# Editing a nanobody against ribosome-binding factor A

The target was ribosome-binding factor A from Gammaproteobacteria: MRSRQRLYQRPKHFGRELRVADFIQKELADLLRNKVRDPRINASELSVPEVKVSRDLAYADVYVARFLEHPTPTDPTDETVLDVLQRAAGFFRSELAARHSMRTTPELRFHLDRTEAEARRIEELLAQVRRA

The starting nanobody, numbered sequentially along its chain, was: QVQLQESGGGLVQAGGSLRLSCAASGSTLSYYSVGWYRQAPGKEREQVAGISIAGFTKYADSVKGRFTISRDNDTVYLQMNSLKPEDTAVYYCAATREVTLDPSDDADYWGQGTQVTVSS

A model of the two together, with the target as the first chain:
């Protein structure tokens, strides 16, 4: 017989930073769509593929990915987009706190996730090799 | 509920300066984007300047280099230098809880306005 006590006695705090990360990921995506009208931010071109919350729940590292279907030289740089988001971090934290009764809302630190851009570049290189 | 109050308007001679203030009674403006707008008699209201939650600013072409929008804790300011008679108008502030350079379309709050009169 498996130890049923171990299965049902998981620490209450096990995965707490993961639950907070999931909440932030979901709600921040909504905030980007609905509370940001800065011309340098197009919510349809942004996603939040990953959020990592520190064990003490003090910080959340938010990874933002951009996908530009038709990039132009006049598009804002990744650094500009991150600068807008980071300067608004206190506002996003305040909105997250209002949406859920957490005892503590982590401070947000925004980072660029370049994984999708790298995947697209690899696909383009593979297409070039296949033609050759 | 938040109510905005403008102050600092008045009569000034051309070439002079005024500093307008916009403050919230009962709350802070820390997480609001704020715009300054003006309306002269018989004219449509126009945006003069804006400051977003992220701290970025925007100016109408007619005031660039003469006007500066800034914020200090709970108050948003409009420093108006080198004033011209055509700057004569009622000046309003507006605020919204969105990251934007122009809150006017979805403003949560508007002030009552303060008269600025620039004599020649």
């Amino acid at each position: 017989m498996r130890s049923r006590q171990r299965l049902y006695q998981r620490p209450k705090h096990f995965g707490r930073e993961l639950r907070v990360a999931d909440f932030i990921q979901k709600e921040l995506a909504d905030l980007l769509r609905n509370k940001v009208r800065d011309p340098r931010i197009n919510a349809s071109e942004l996603s939040v593929p990953e959020v990592k919350v520190s064990r003490d729940l003090a910080y959340a590292d938010v990874y933002v990915a951009r996908f530009l279907e038709h990039p132009t030289p006049t598009d804002p740089t990744d650094e500009t987009v991150l600068d807008v988001l980071q300067r608004a971090a206190g506002f996003f934290r305040s909105e997250l706190a209002a949406r859920h009764s957490m005892r503590t809302t982590p401070e947000l630190r925004f980072h660029l996730d370049r994984t999708e851009a790298e995947a697209r570049r690899i696909e383009e290189l593979l297409a070039q090799v296949r033609r050759a | 509920q938040v109510q905005l109050q403008e102050s600092g308007g008045g009569l000034v001679q051309a070439g002079g300066s005024l500093r307008l203030s916009c403050a919230a009674s009962g709350s802070t403006l820390s997480y609001y984007s704020v715009g300054w707008y003006r309306q002269a008699p018989g004219k449509e209201r126009e945006q003069v300047a804006g400051i977003s939650i992220a701290g970025f600013t925007k100016y109408a072409d007619s005031v660039k280099g003469r006007f500066t929008i800034s914020r200090d804790n709970d108050t948003v300011y409009l420093q108006m230098n080198s004033l011209k008679p055509e700057d004569t108008a009622v000046y309003y502030c507006a605020a919204t809880r969105e990251v934007t350079l122009d809150p006017s379309d979805d403003a949560d709050y508007w002030g009552q306005g303060t008269q600025v009169t620039v004599s020649s």

All structures and outcomes here were computed predictions, not laboratory measurements.

## Mutant 1

The nanobody's tyrosine 31 was changed to histidine, alanine 54 to glutamate and glutamate 98 to tryptophan. Tyr31 had rested on the target's Gly90, Phe91 and Ser94, and Ala54 on its Arg87. Glu98 had touched target Lys35 and formed a salt bridge with Arg37.

Predicted affinity decreased sharply, and the complex could not be modelled reliably. Losing the salt bridge may have contributed. The starting design remained the template, the base for further edits.

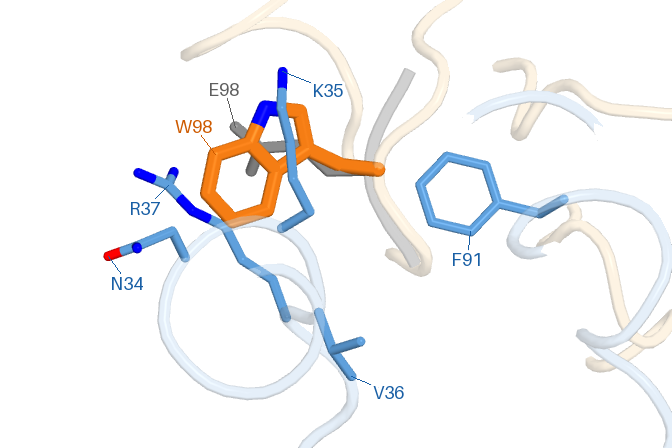
Glutamate 98 (gray) to tryptophan (orange), with target Lys35, Arg37 and Phe91 in blue. Here and below, any dashes link polar atoms that lie close in one sampled model; the description keeps to bonds found in a majority of the models.

## Mutant 2

Alanine 54, beside target Arg87, went to aspartate, valine 99 to tyrosine, and aspartate 102, which grazed target Arg37, to tyrosine. Val99 had made backbone-to-backbone hydrogen bonds with target Lys35, Arg37 and Asp38 while nestling against Val36 and Phe91.

The calculation strongly disfavored this mutant. Tyr99 reached target Ala88 but lost the bond to Asp38. The binder's Phe56 left target Arg40, Val84 and Arg87, although its Arg97 gained a hydrogen bond to target Ser94. The bulky ring at 99 may have pried the surfaces apart.

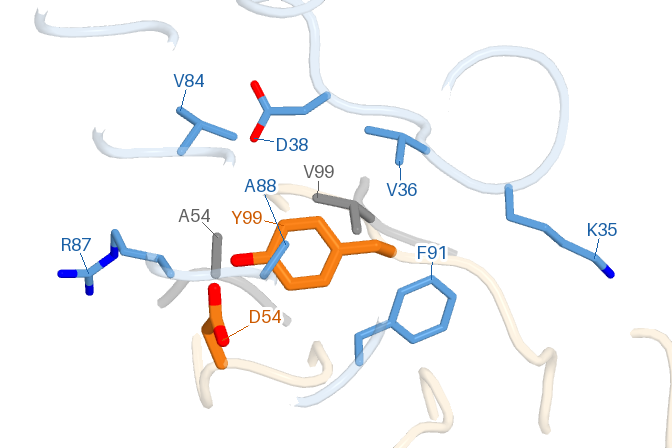
Valine 99 to tyrosine and alanine 54 to aspartate, with target Asp38, Arg87 and Phe91.

## Mutant 3

Tyrosine 31 was changed to threonine, phenylalanine 56 to alanine and glutamate 98 to alanine. The rings had lain against target Phe91 and Val84, respectively, while Glu98 paired with target Arg37.

This mutant was expected to be a much weaker binder, and its placement was uncertain. Trimming these side chains probably sacrificed both packing and charge attraction.

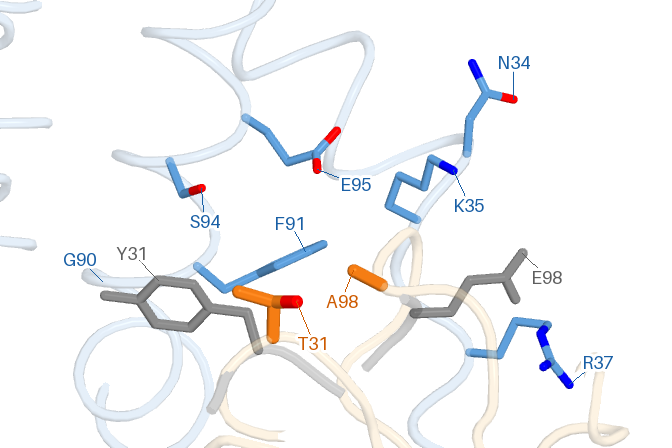
Glutamate 98 to alanine and tyrosine 31 to threonine, overlaid on the template's pose near target Arg37 and Phe91.

## Mutant 4

The edits were tyrosine 31 to valine and isoleucine 53 to tyrosine. Both original residues had touched Phe91 on a target helix, with Ile53 also meeting that helix's Ala88.

The pair underperformed badly in silico, yielding no dependable structure. A smaller side chain in one place and a larger one in the other may have spoiled the fit around the helix.

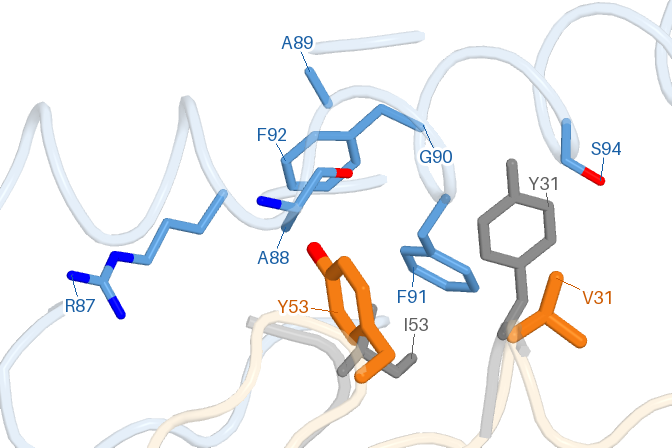
Isoleucine 53 to tyrosine and tyrosine 31 to valine, superimposed on the template near target Ala88 and Phe91.

## Mutant 5

Phenylalanine 56 went to isoleucine, arginine 97 to tyrosine and valine 99 to isoleucine. Phe56 had spanned target Arg40, Val84 and Arg87. Arg97 and Val99 had both leaned on target Phe91, and Arg97 had formed a salt bridge with target Glu95.

Predicted affinity decreased steeply, with no trustworthy binding geometry. Tyrosine cannot replace arginine's positive charge, which was one plausible cost.

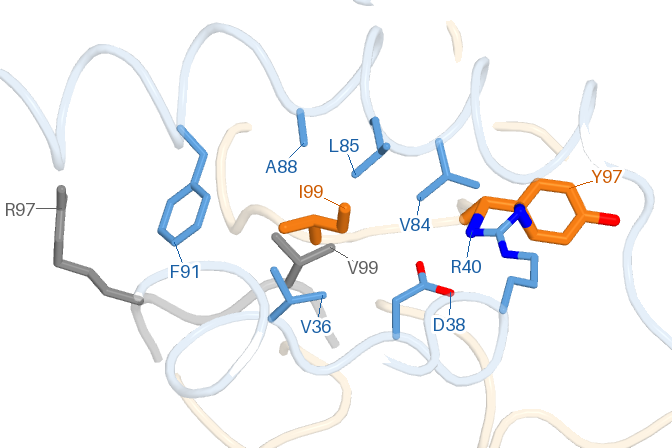
Valine 99 to isoleucine and arginine 97 to tyrosine, with target Val36, Ala88 and Phe91.

## Mutant 6

Tyrosine 31, on target Gly90, Phe91 and Ser94, was changed to tryptophan, and arginine 97, the partner of target Glu95, to lysine.

The result was heavily disfavored by the calculation. Trp31 kept tyrosine's contacts, but Lys97 lost the salt bridge and only brushed target Lys35 and Phe91. This suggested that arginine's reach and broad charged tip mattered, although the lysine edit was not tested alone.

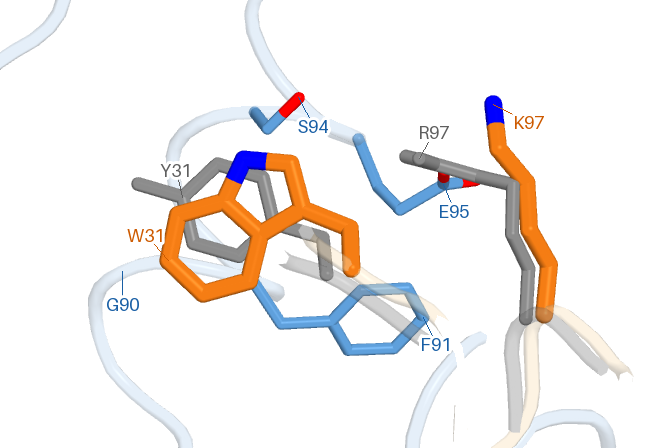
Tyrosine 31 to tryptophan and arginine 97 to lysine, with target Phe91, Ser94 and Glu95.

## Mutant 7

Phenylalanine 56, lying against target Arg40, Val84 and Arg87, went to tryptophan, and threonine 100, against target Arg37, to tyrosine.

A far weaker binder was expected. The larger rings might have crowded the interface, but the modelled complex was too uncertain to tell.

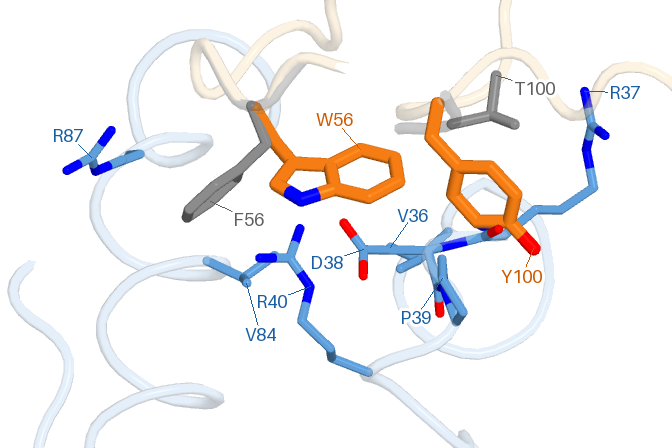
Phenylalanine 56 to tryptophan and threonine 100 to tyrosine, overlaid on the template near target Arg37, Arg40 and Val84.

## Mutant 8

This mutant combined alanine 54 to aspartate, phenylalanine 56 to glycine and arginine 97 to lysine. Ala54 and Phe56 had shared target Arg87, while Arg97 paired with target Glu95.

It greatly underperformed the template in silico and could not be placed with confidence. Lysine was again a suspect, as was removing the entire side chain at 56.

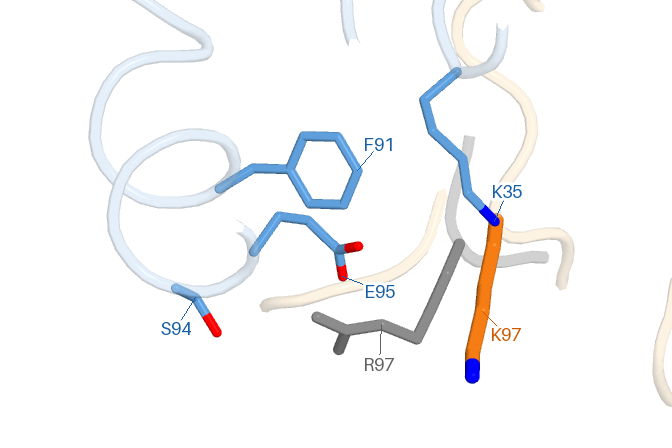
Arginine 97 to lysine, set in the template's pose beside target Phe91 and Glu95.

## Mutant 9

Alanine 54 was changed to tyrosine and leucine 101 to phenylalanine. They had contacted target Arg87 and Pro39, respectively.

A large decrease in predicted affinity followed, and no reliable arrangement emerged. Either site may have lacked room for an aromatic ring.

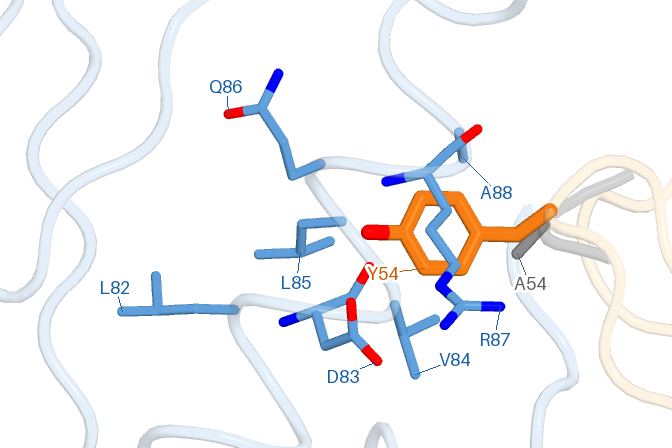
Alanine 54 to tyrosine, superimposed on the template near target Val84 and Arg87.

## Mutant 10

Alanine 54, next to target Arg87, went to arginine, and glutamate 98, paired with target Arg37, to aspartate.

The calculation disfavored these edits by a wide margin and left the geometry unresolved. Arg54 could have repelled the target's Arg87, and the shorter aspartate could have fallen short of its partner.

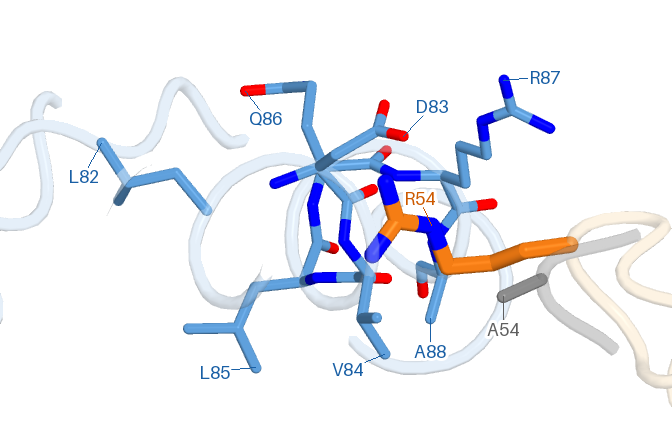
Alanine 54 to arginine, overlaid on the template near target Asp83, Val84 and Arg87.

## Mutant 11

The edits were tyrosine 31 to serine and valine 99 to lysine. Both original side chains had sat against target Phe91, with Val99 also touching target Val36.

The mutant was expected to bind far more weakly, and its position was unclear. Removing a ring while putting a charge among hydrophobic neighbors was probably costly.

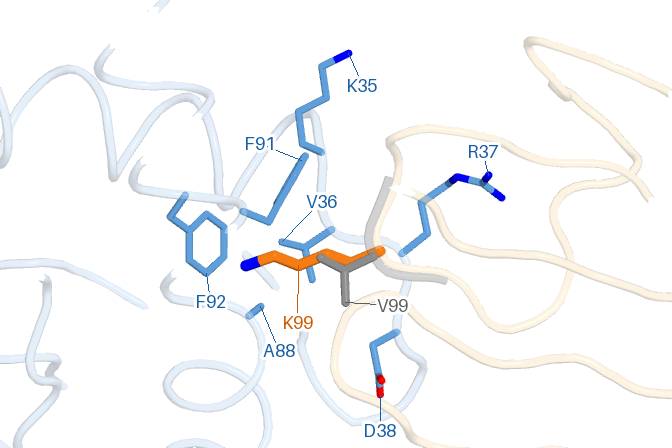
Valine 99 to lysine, set in the template's pose among target Val36, Ala88 and Phe91.

## Mutant 12

Valine 99, tucked against target Val36 and Phe91, was changed to glutamine, as was proline 103, which skimmed target Arg37.

Predicted affinity decreased greatly, without a credible model of the complex. Every replacement for Val99 had been larger, hinting at a tight space, though each came with other edits.

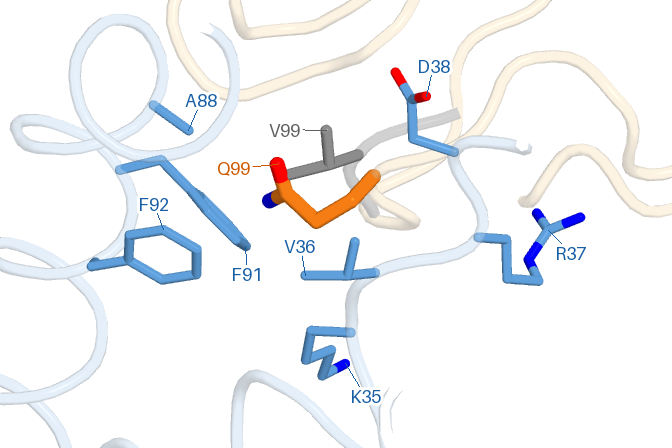
Valine 99 to glutamine, superimposed on the template near target Val36, Asp38 and Phe91.

## Mutant 13

Serine 104 went to glycine and aspartate 105 to glutamate. Both lay in the nanobody's third binding loop, CDR3, and neither had touched the target consistently.

This mutant outperformed the starting design in silico and became the template. Neither new residue made lasting contact, so the contacts did not explain the gain. Glycine's flexibility might have let the loop settle differently.

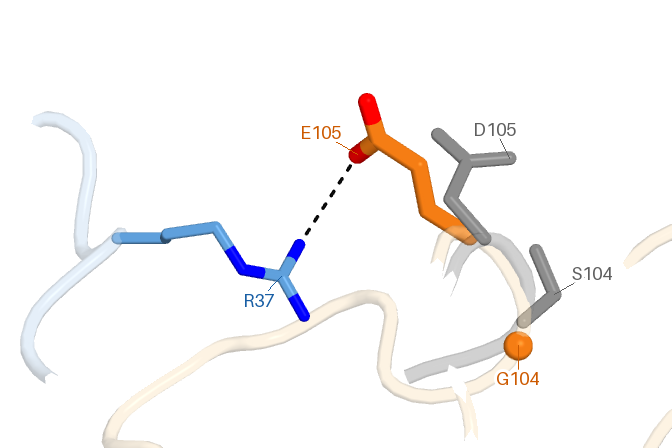
Aspartate 105 to glutamate and serine 104 to glycine, with target Arg37.

## Mutant 14

On the new template, tyrosine 31 was changed to asparagine, phenylalanine 56 to leucine and aspartate 106 to serine. Tyr31 had covered target Gly90, Phe91 and Ser94, and Phe56 target Arg40, Val84 and Arg87. Asp106, originally salt-bridged to target Arg37, no longer had a stable partner.

Predicted affinity decreased. Asn31 touched target Phe91 and hydrogen-bonded to its backbone, while Ser106 bonded to target Arg37. Leu56 retained only target Arg40, and the binder's Ala54 left target Arg87. The new hydrogen bonds apparently did not repay the lost packing.

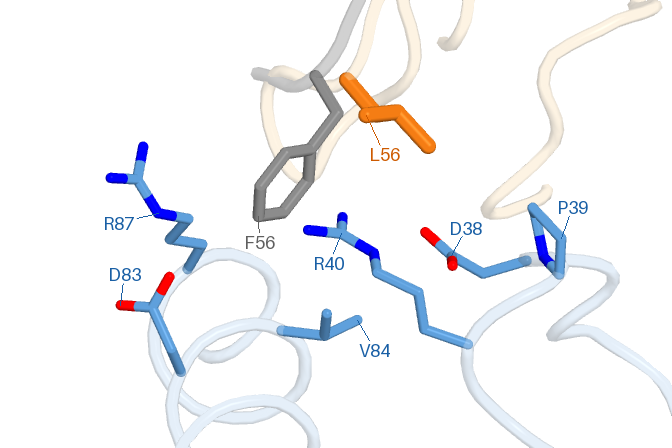
Phenylalanine 56 to leucine, with target Arg40, Val84 and Arg87.

## Mutant 15

Tyrosine 31, on the target helix at Gly90, Phe91 and Ser94, went to asparagine, and serine 52, which had no regular contact, to aspartate.

The combination was disfavored by the calculation. Asn31 kept target Phe91 and hydrogen-bonded to Ser94, but lost Gly90. Asp52 formed a salt bridge with target Arg40 while approaching the like-charged Asp38, and the binder's Thr100 bonded to the backbone of target Arg37. Again, added polar contacts seemed a poor substitute for tyrosine's broad ring.

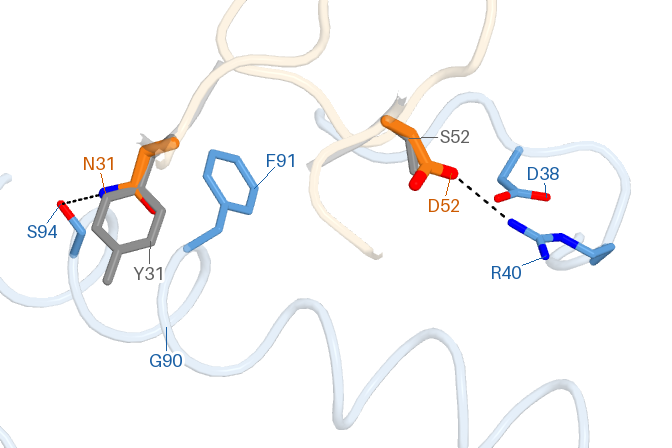
Tyrosine 31 to asparagine and serine 52 to aspartate, with target Asp38, Arg40, Phe91 and Ser94.

## Mutant 16

Leucine 101, resting on target Pro39, was changed to phenylalanine, and aspartate 102, at the edge of target Arg37, to asparagine.

In silico, this mutant underperformed severely. Phe101 lost target Pro39 and only grazed Asp38 and Arg40, whereas Asn102 kept its marginal contact. As in mutant 9, phenylalanine may have fitted poorly, though losing the charge at 102 could also have mattered.

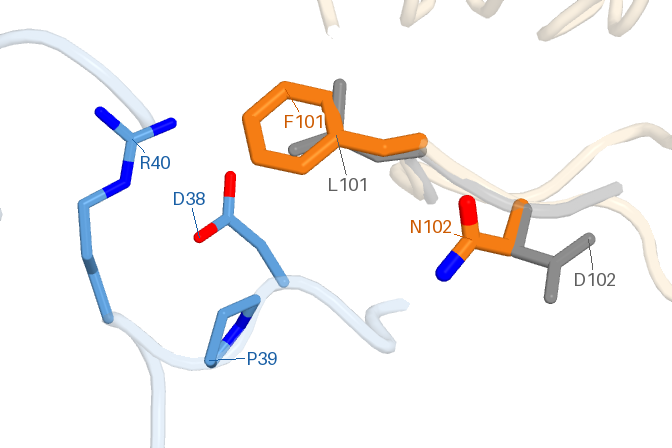
Leucine 101 to phenylalanine and aspartate 102 to asparagine, with target Asp38, Pro39 and Arg40.

## Mutant 17

Serine 52 went to aspartate, phenylalanine 56 to leucine and aspartate 106 to serine. Of these, only Phe56 had consistently engaged the target in the template, at Arg40, Val84 and Arg87.

Predicted affinity increased, and the edits were kept. Leu56 settled against target Pro39 and Arg40, Asp52 lay near the like-charged target Asp38, and Ser106 had no lasting contact. The binder's Ala54 lost target Arg87 but lay against Val84.

These contacts offered no clear explanation. However, each edit had appeared alongside Asn31 in mutant 14 or 15, suggesting that replacing Tyr31 had been the liability there.

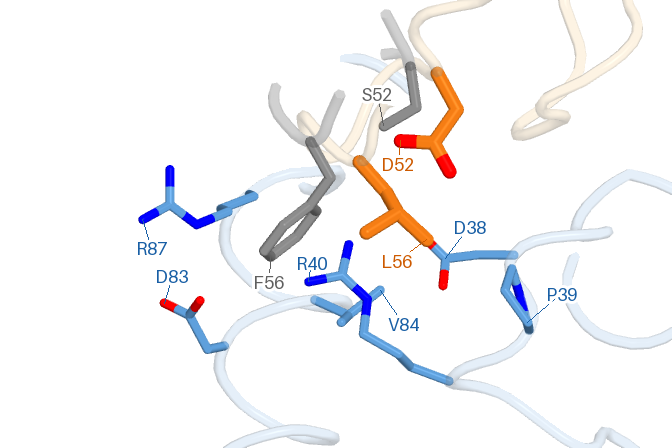
Phenylalanine 56 to leucine and serine 52 to aspartate, with target Asp38, Pro39 and Arg40.

## What the predictions favored

Mutant 17 was the best design, expected to be a much stronger binder than the start. It carried Asp52, Leu56, Gly104, Glu105 and Ser106: QVQLQESGGGLVQAGGSLRLSCAASGSTLSYYSVGWYRQAPGKEREQVAGIDIAGLTKYADSVKGRFTISRDNDTVYLQMNSLKPEDTAVYYCAATREVTLDPGESADYWGQGTQVTVSS

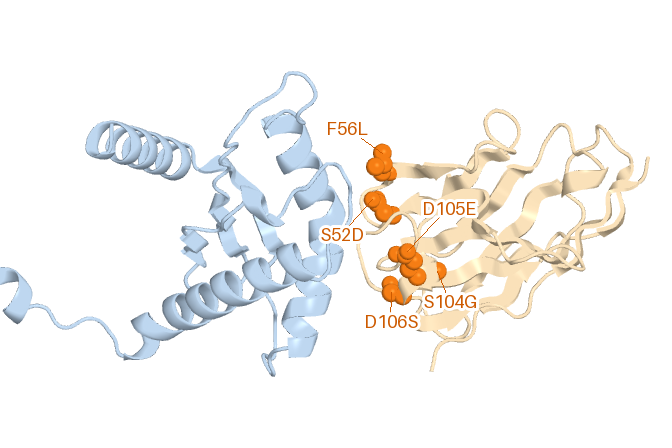
The final complex, with the target pale blue, the binder pale orange and side chains changed from the start as orange spheres.

The predictions favored a binder that held both the target's Lys35 to Arg40 loop and its helix around Phe91. Because edits always came in groups, the preferences at single positions remained inferences.

Along the target loop, a compact hydrophobic Val99 supplied backbone hydrogen bonds and reached across to target Phe91. Glu98 lay against target Lys35, and the aliphatic Leu56 and Leu101 against target Pro39. On the helix, the preferred binder offered an aromatic Tyr31, a hydrophobic Ile53, a small Ala54 and a long, positive Arg97 that reached target Ser94 and Glu95.

The calculations argued against bulk or charge at binder positions 54 and 99, phenylalanine at 101, small residues at 31, and replacing Arg97 or Glu98. The predicted gains came from keeping that core intact and editing around it.